A nanobody against the GntR-family regulator YhcF

How does a binder cover greasy side chains while also satisfying the polar groups around them? That was the problem posed by this site on YhcF, a GntR-family DNA-binding transcriptional regulator from the Bacteroidota/Chlorobiota group. Its helices presented hydrophobic residues beside histidine and glutamine, and its loops offered charges and exposed backbone.

The target sequence was: MKFDPNQPIYLQIAEHFCRQILSKELAGGARIPSVREVAALTEVNPNTAMRAYHHLQEQGIIEQQRGIGYFTTDNAYELVLEQQRREFLSSELPRFLEKLEQLGYTLEDLPALVSSQNLR

The starting nanobody was: QVQLQESGGGLVQAGGSLRLSCAASGIRIRAYSMAWYRQTPGKQRERIAIIKVKGSIEYVDSVKGRFTISRDDAKNTMYLQMNSLIPEDTAVYYCNLSAEVLWILSDFWGRGTQVTVSS

Residues were numbered sequentially along each chain, without an antibody numbering scheme. All structures and effects came from computation, and none was measured in an experiment.

In the starting model, the nanobody's CDR3 laid V101, L102, W103 and I104 across the target's hydrophobic surface, while CDR1 and CDR2 met the neighboring loops. Each candidate mutated the working design, meaning the best nanobody so far, and was compared with it.

The first candidate combined R28G and W103R. In CDR1, R28 had formed a salt bridge with target D74, while W103 had packed against target M1, F3, I13, H16, L41 and T42 and hydrogen-bonded to H16. The pair was predicted to impair binding severely, and no reliable pose emerged. Losing a salt bridge or placing a charge on a mostly nonpolar patch could each have been responsible.

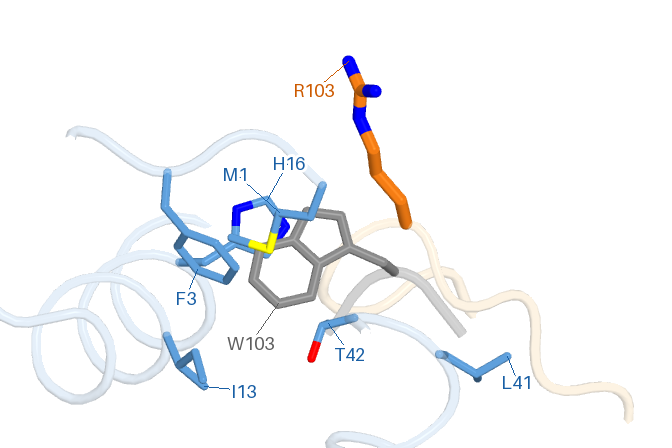
W103R beside target M1, F3, I13, H16, L41 and T42, with the old side chain gray, the new one orange and the target's residues blue. Here and below, any dashes link polar atoms that lie close in one sampled model; only those that persist from model to model count as bonds in the text.

Next came K54Q with V101P. In CDR2, K54 had rested on target K24 and E25 and hydrogen-bonded to the backbone of S23; V101 had sat against target F17, L26, I32 and P33. A large destabilization of the complex was predicted, with no dependable placement of the nanobody. Proline restricts the backbone and may have distorted CDR3, although the glutamine could have contributed.

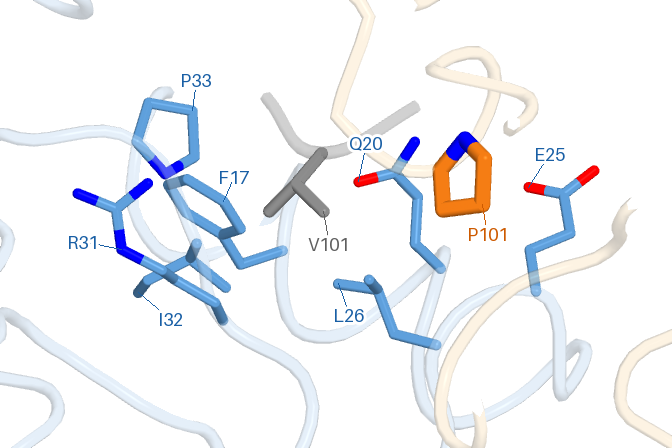
V101P among target F17, L26, I32 and P33.

The third candidate carried F108W alone, at a CDR3 position with no persistent target contact. It was predicted to improve binding, and it became the working design. The tryptophan made no persistent contact either, so contacts did not explain the gain. Perhaps the larger ring supported the loop's conformation.

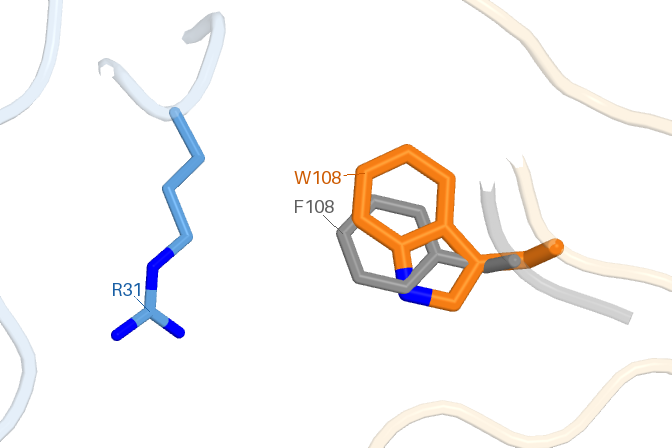
F108W shown with target R31.

A31P was then paired with K54G. In CDR1, A31 had packed against target G29 and A30, and K54 in this working design lay against target K24. These mutations were predicted to impair binding. Proline kept the alanine's partners and added target A27, while glycine formed a backbone-to-backbone hydrogen bond with K24. Lost lysine packing or altered loop flexibility may have outweighed those additions.

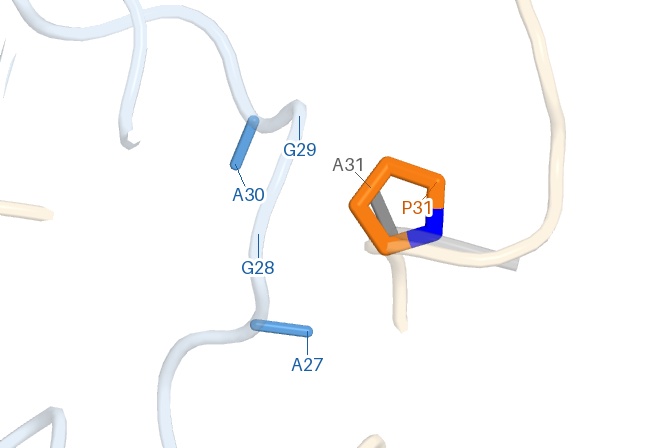
A31P beside target A27, G28, G29 and A30.

The fifth candidate joined R28K to L102I. R28 had paired with target D74, and L102 had packed against target F17, V38 and Y53, its backbone hydrogen-bonding to Q20. Conservative as they looked, the mutations were predicted to destabilize the complex greatly, leaving no trustworthy pose. Lysine keeps the charge and isoleucine the size, so geometry may have mattered at either position.

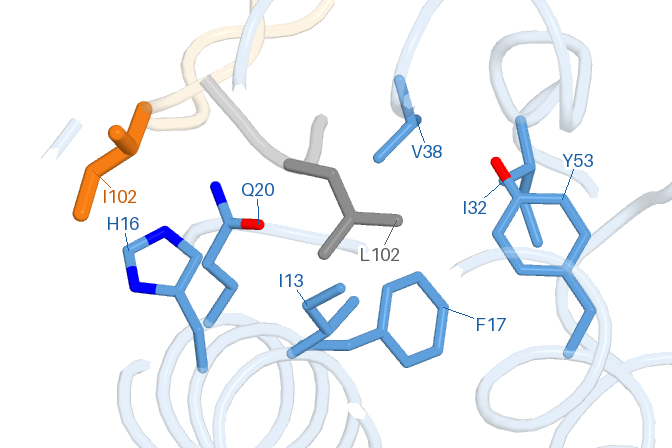
L102I overlaid on the working design's pose, near target F17, Q20, V38 and Y53.

V53T and W103E followed. In CDR2, V53 had touched target E25 and A27, while W103 had covered the patch around target F3, I13 and L41. Binding was predicted to be badly impaired, and the nanobody found no convincing position. A carboxylate is costly to bury among hydrocarbons, which offered one explanation, though threonine also made a nonpolar contact more polar.

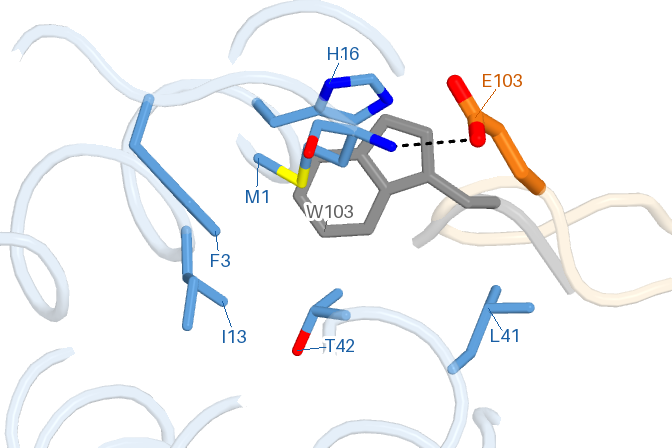
W103E with target M1, F3, I13, H16, L41 and T42.

The seventh candidate contained Y32W and I104L. In CDR1, Y32 had packed on target A30 and hydrogen-bonded to the backbone of target R31; I104 had fitted against target P33, E37, V38 and L41. The prediction was a strongly destabilized complex without a reliable arrangement. Both mutations kept the broad chemical class, but the bulkier ring or the shifted branch point may have spoiled a close fit.

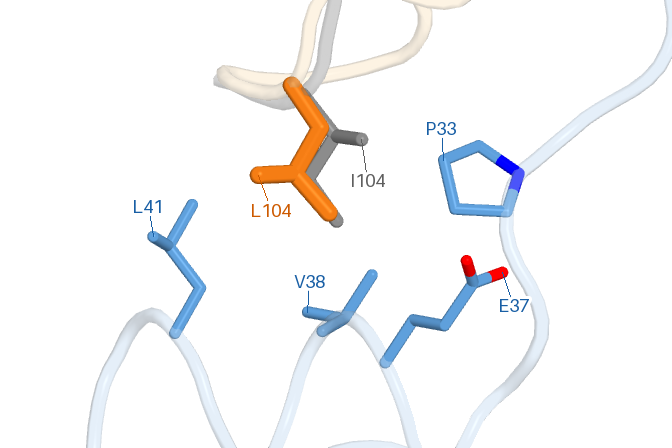
I104L overlaid on the working design's pose, beside target P33, E37, V38 and L41.

A31Y was tried together with L102I. The alanine had lain against target G29 and A30, and the leucine against target F17, V38 and Y53. This combination was predicted to impair binding heavily and yielded no credible pose. Tyrosine may have crowded the target loop. Isoleucine had now appeared in two poor candidates, which made it suspect without isolating its effect.

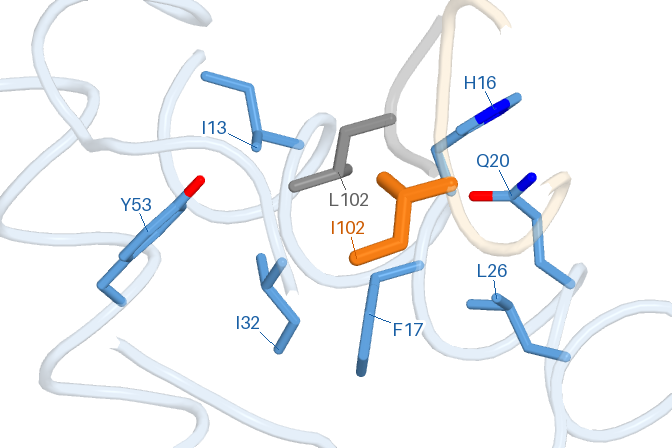
L102I overlaid on the working design's pose, near target I13, F17, Q20 and Y53.

The ninth candidate brought R28D and K54R to the residues that had met target D74 and K24, respectively. They were predicted to destabilize the complex severely, and no pose could be trusted. Aspartate would have put a negative charge near D74, plausibly turning attraction into repulsion, but the arginine's share remained unknown.

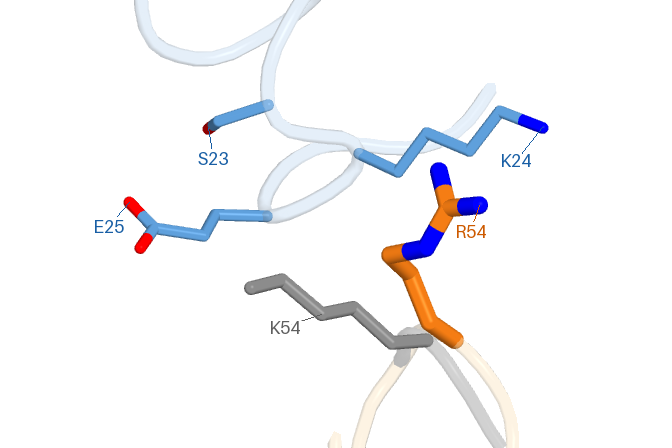
K54R overlaid on the working design's pose, beside target S23, K24 and E25.

V53I came with L102M, replacing the valine against target E25 and A27 and the leucine against target F17, V38 and Y53. Binding was predicted to be greatly impaired, with the nanobody's placement uncertain. Both replacements were hydrophobic, so extra bulk in CDR2 or methionine's longer, more flexible chain seemed likelier causes than polarity.

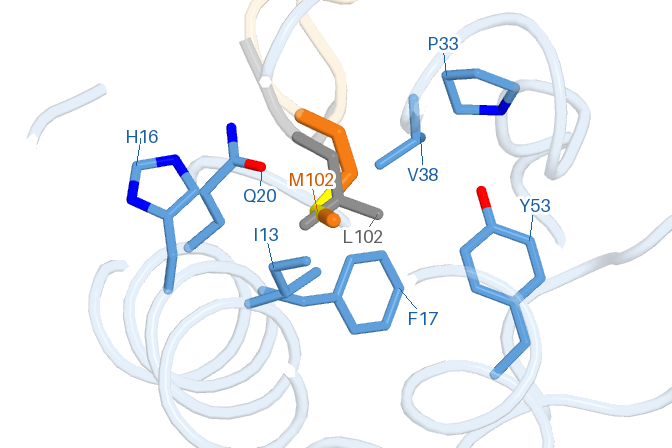
L102M among target I13, F17, Q20, V38 and Y53.

The eleventh candidate, L102F, changed only that leucine on target F17, V38 and Y53. It was predicted to leave binding essentially unchanged and was not carried forward. Phenylalanine kept F17, V38 and the backbone bond to Q20, left Y53, and reached target M1, I13, H16, L41 and T42. Meanwhile, binder W103 lost its packing on I13 and its hydrogen bond to H16, and binder A31 lost target G29. The ring apparently took over some of its neighbor's territory, so gains and losses may have canceled.

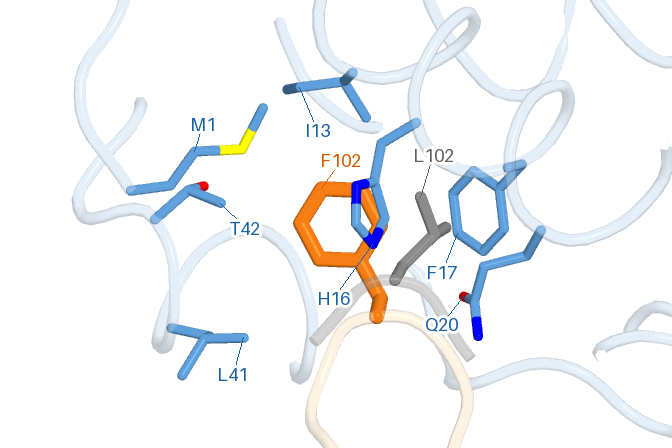
L102F with target M1, I13, H16, F17, Q20, L41 and T42.

L102Y put another aromatic ring in place of the same leucine, by target F17 and V38. It was predicted to destabilize the complex sharply, and no reliable pose was found. Since tyrosine differs from the tolerated phenylalanine only by a hydroxyl, that group probably lacked room or a hydrogen-bonding partner.

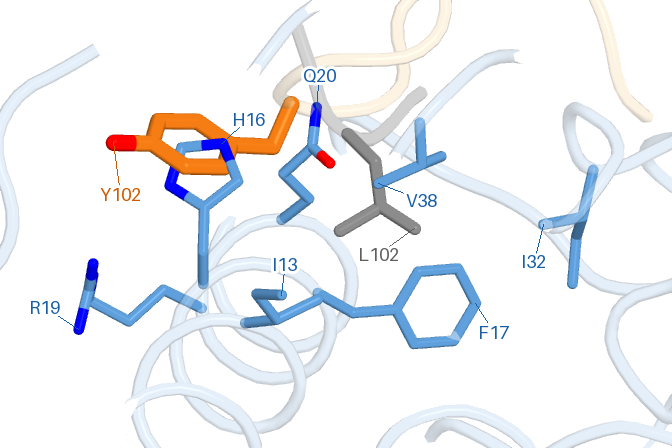
L102Y overlaid on the working design's pose, near target I13, H16, F17 and V38.

The thirteenth candidate combined R30K and W103F. In CDR1, R30 had also formed a salt bridge with target D74, while W103 had spanned its broad patch and hydrogen-bonded to target H16. Together they were predicted to impair binding. Lysine only grazed target A27, and phenylalanine retained just M1 and H16, without the hydrogen bond. Binder L102 gained target H16 and lost Y53. Either the missing salt bridge or the reduced packing could have cost something.

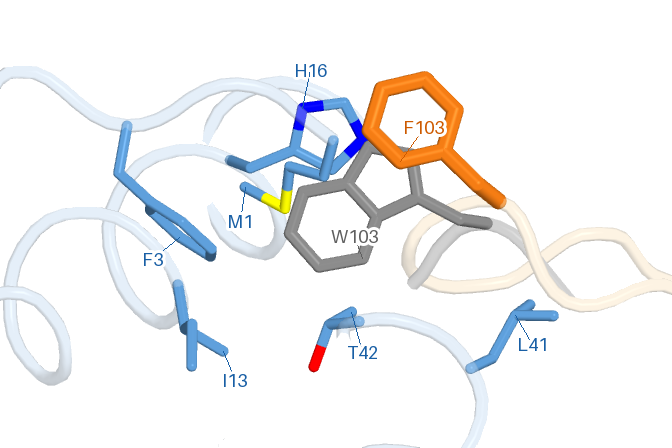
W103F beside target M1, F3, I13, H16, L41 and T42.

K54F and V101Y then replaced the lysine on target K24 and the valine among target F17, L26, I32 and P33. A severely destabilized complex was predicted, with no well-defined pose. Tyrosine may have been too large for the valine's space, although the ring at position 54 could also have interfered.

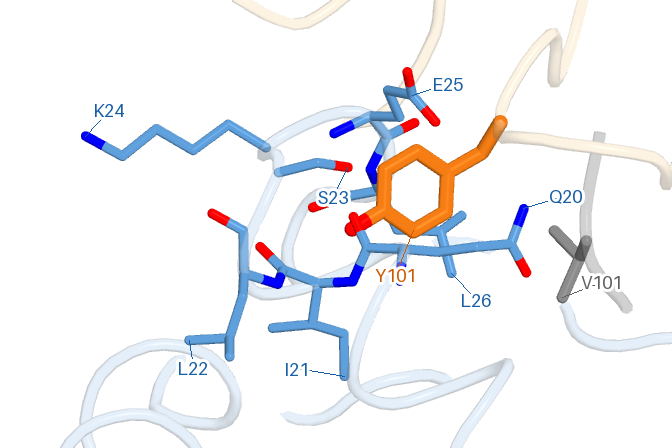
V101Y overlaid on the working design's pose, near target Q20, K24, E25 and L26.

The fifteenth candidate carried W103F alone, replacing the indole that had lain across target M1, F3, I13, H16, L41 and T42. It was predicted to impair binding greatly. Phenylalanine again touched only M1 and H16, binder L102 again traded target Y53 for H16, and binder K54 lost target K24. This mutation was thus enough to cause a predicted loss, perhaps because its ring fitted the patch poorly. The contacts did not explain why the version with R30K had fared less badly.

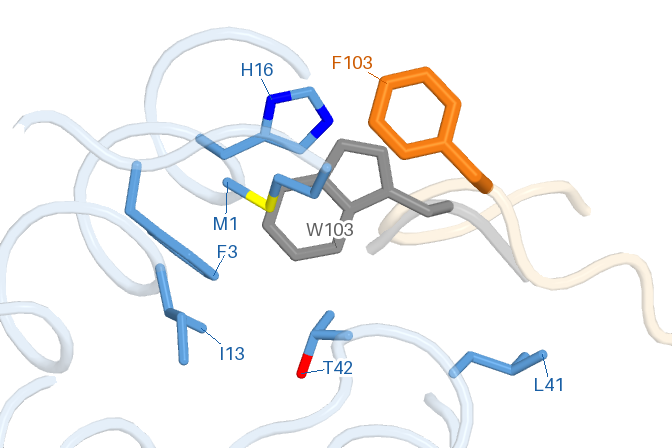
W103F with target M1, F3, I13, H16, L41 and T42.

A99V was combined with W103G. In CDR3, A99 had made no lasting target contact, whereas W103 had covered the patch from target M1 to T42. The pair was predicted to stabilize the complex and became the working design. Valine brushed target L26 and R31, glycine just grazed L41, and binder L102 once more exchanged target Y53 for H16. Such light contacts did not account for the gain. Valine may have braced the loop, or glycine may have allowed a backbone shape unavailable to the other residues tried, but neither was tested alone.

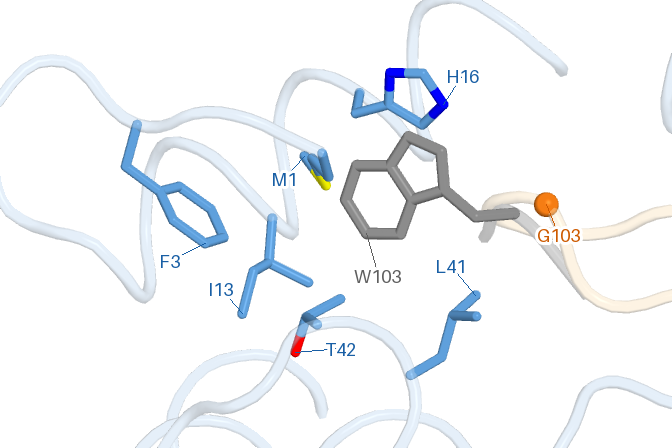
W103G with target M1, F3, I13, H16, L41 and T42.

That candidate was the best overall, carrying A99V, W103G and F108W: QVQLQESGGGLVQAGGSLRLSCAASGIRIRAYSMAWYRQTPGKQRERIAIIKVKGSIEYVDSVKGRFTISRDDAKNTMYLQMNSLIPEDTAVYYCNLSVEVLGILSDWWGRGTQVTVSS

It was predicted to bind far better than the starting nanobody, with moderate confidence in the modelled interface. In this model binder W108 packed against target R31, and binder R30 no longer showed its salt bridge.

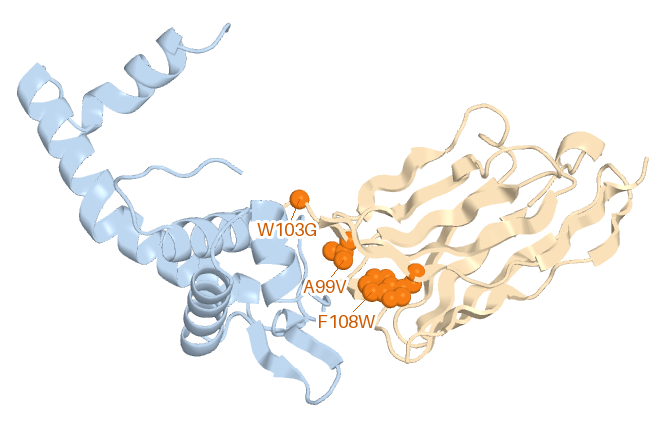
The whole final complex, with the target pale blue, the nanobody pale orange and side chains that differ from the start as orange spheres.

What, then, did this target want? The predictions favored a shaped hydrophobic CDR3: compact V101 against target F17, L26, I32 and P33, leucine or phenylalanine at 102 against F17 and V38, and I104 against P33, E37, V38 and L41. The backbones of binder E100 and L102 bonded to target Q20. Around that core, the best design kept R28 paired with target D74, small A31 and aromatic Y32 on the loop around target A30, and K54 against target K24 and E25, though most of these preferences rested on paired mutations.

The predictions also favored tryptophan at 108, and valine at 99 together with glycine at 103, so extensive contact at 103 was not essential. They argued directly against tyrosine at 102 and phenylalanine at 103, and less conclusively against a charge at 103, proline or tyrosine at 101, losing arginine at 28, and swapping the core's aliphatic side chains for look-alikes.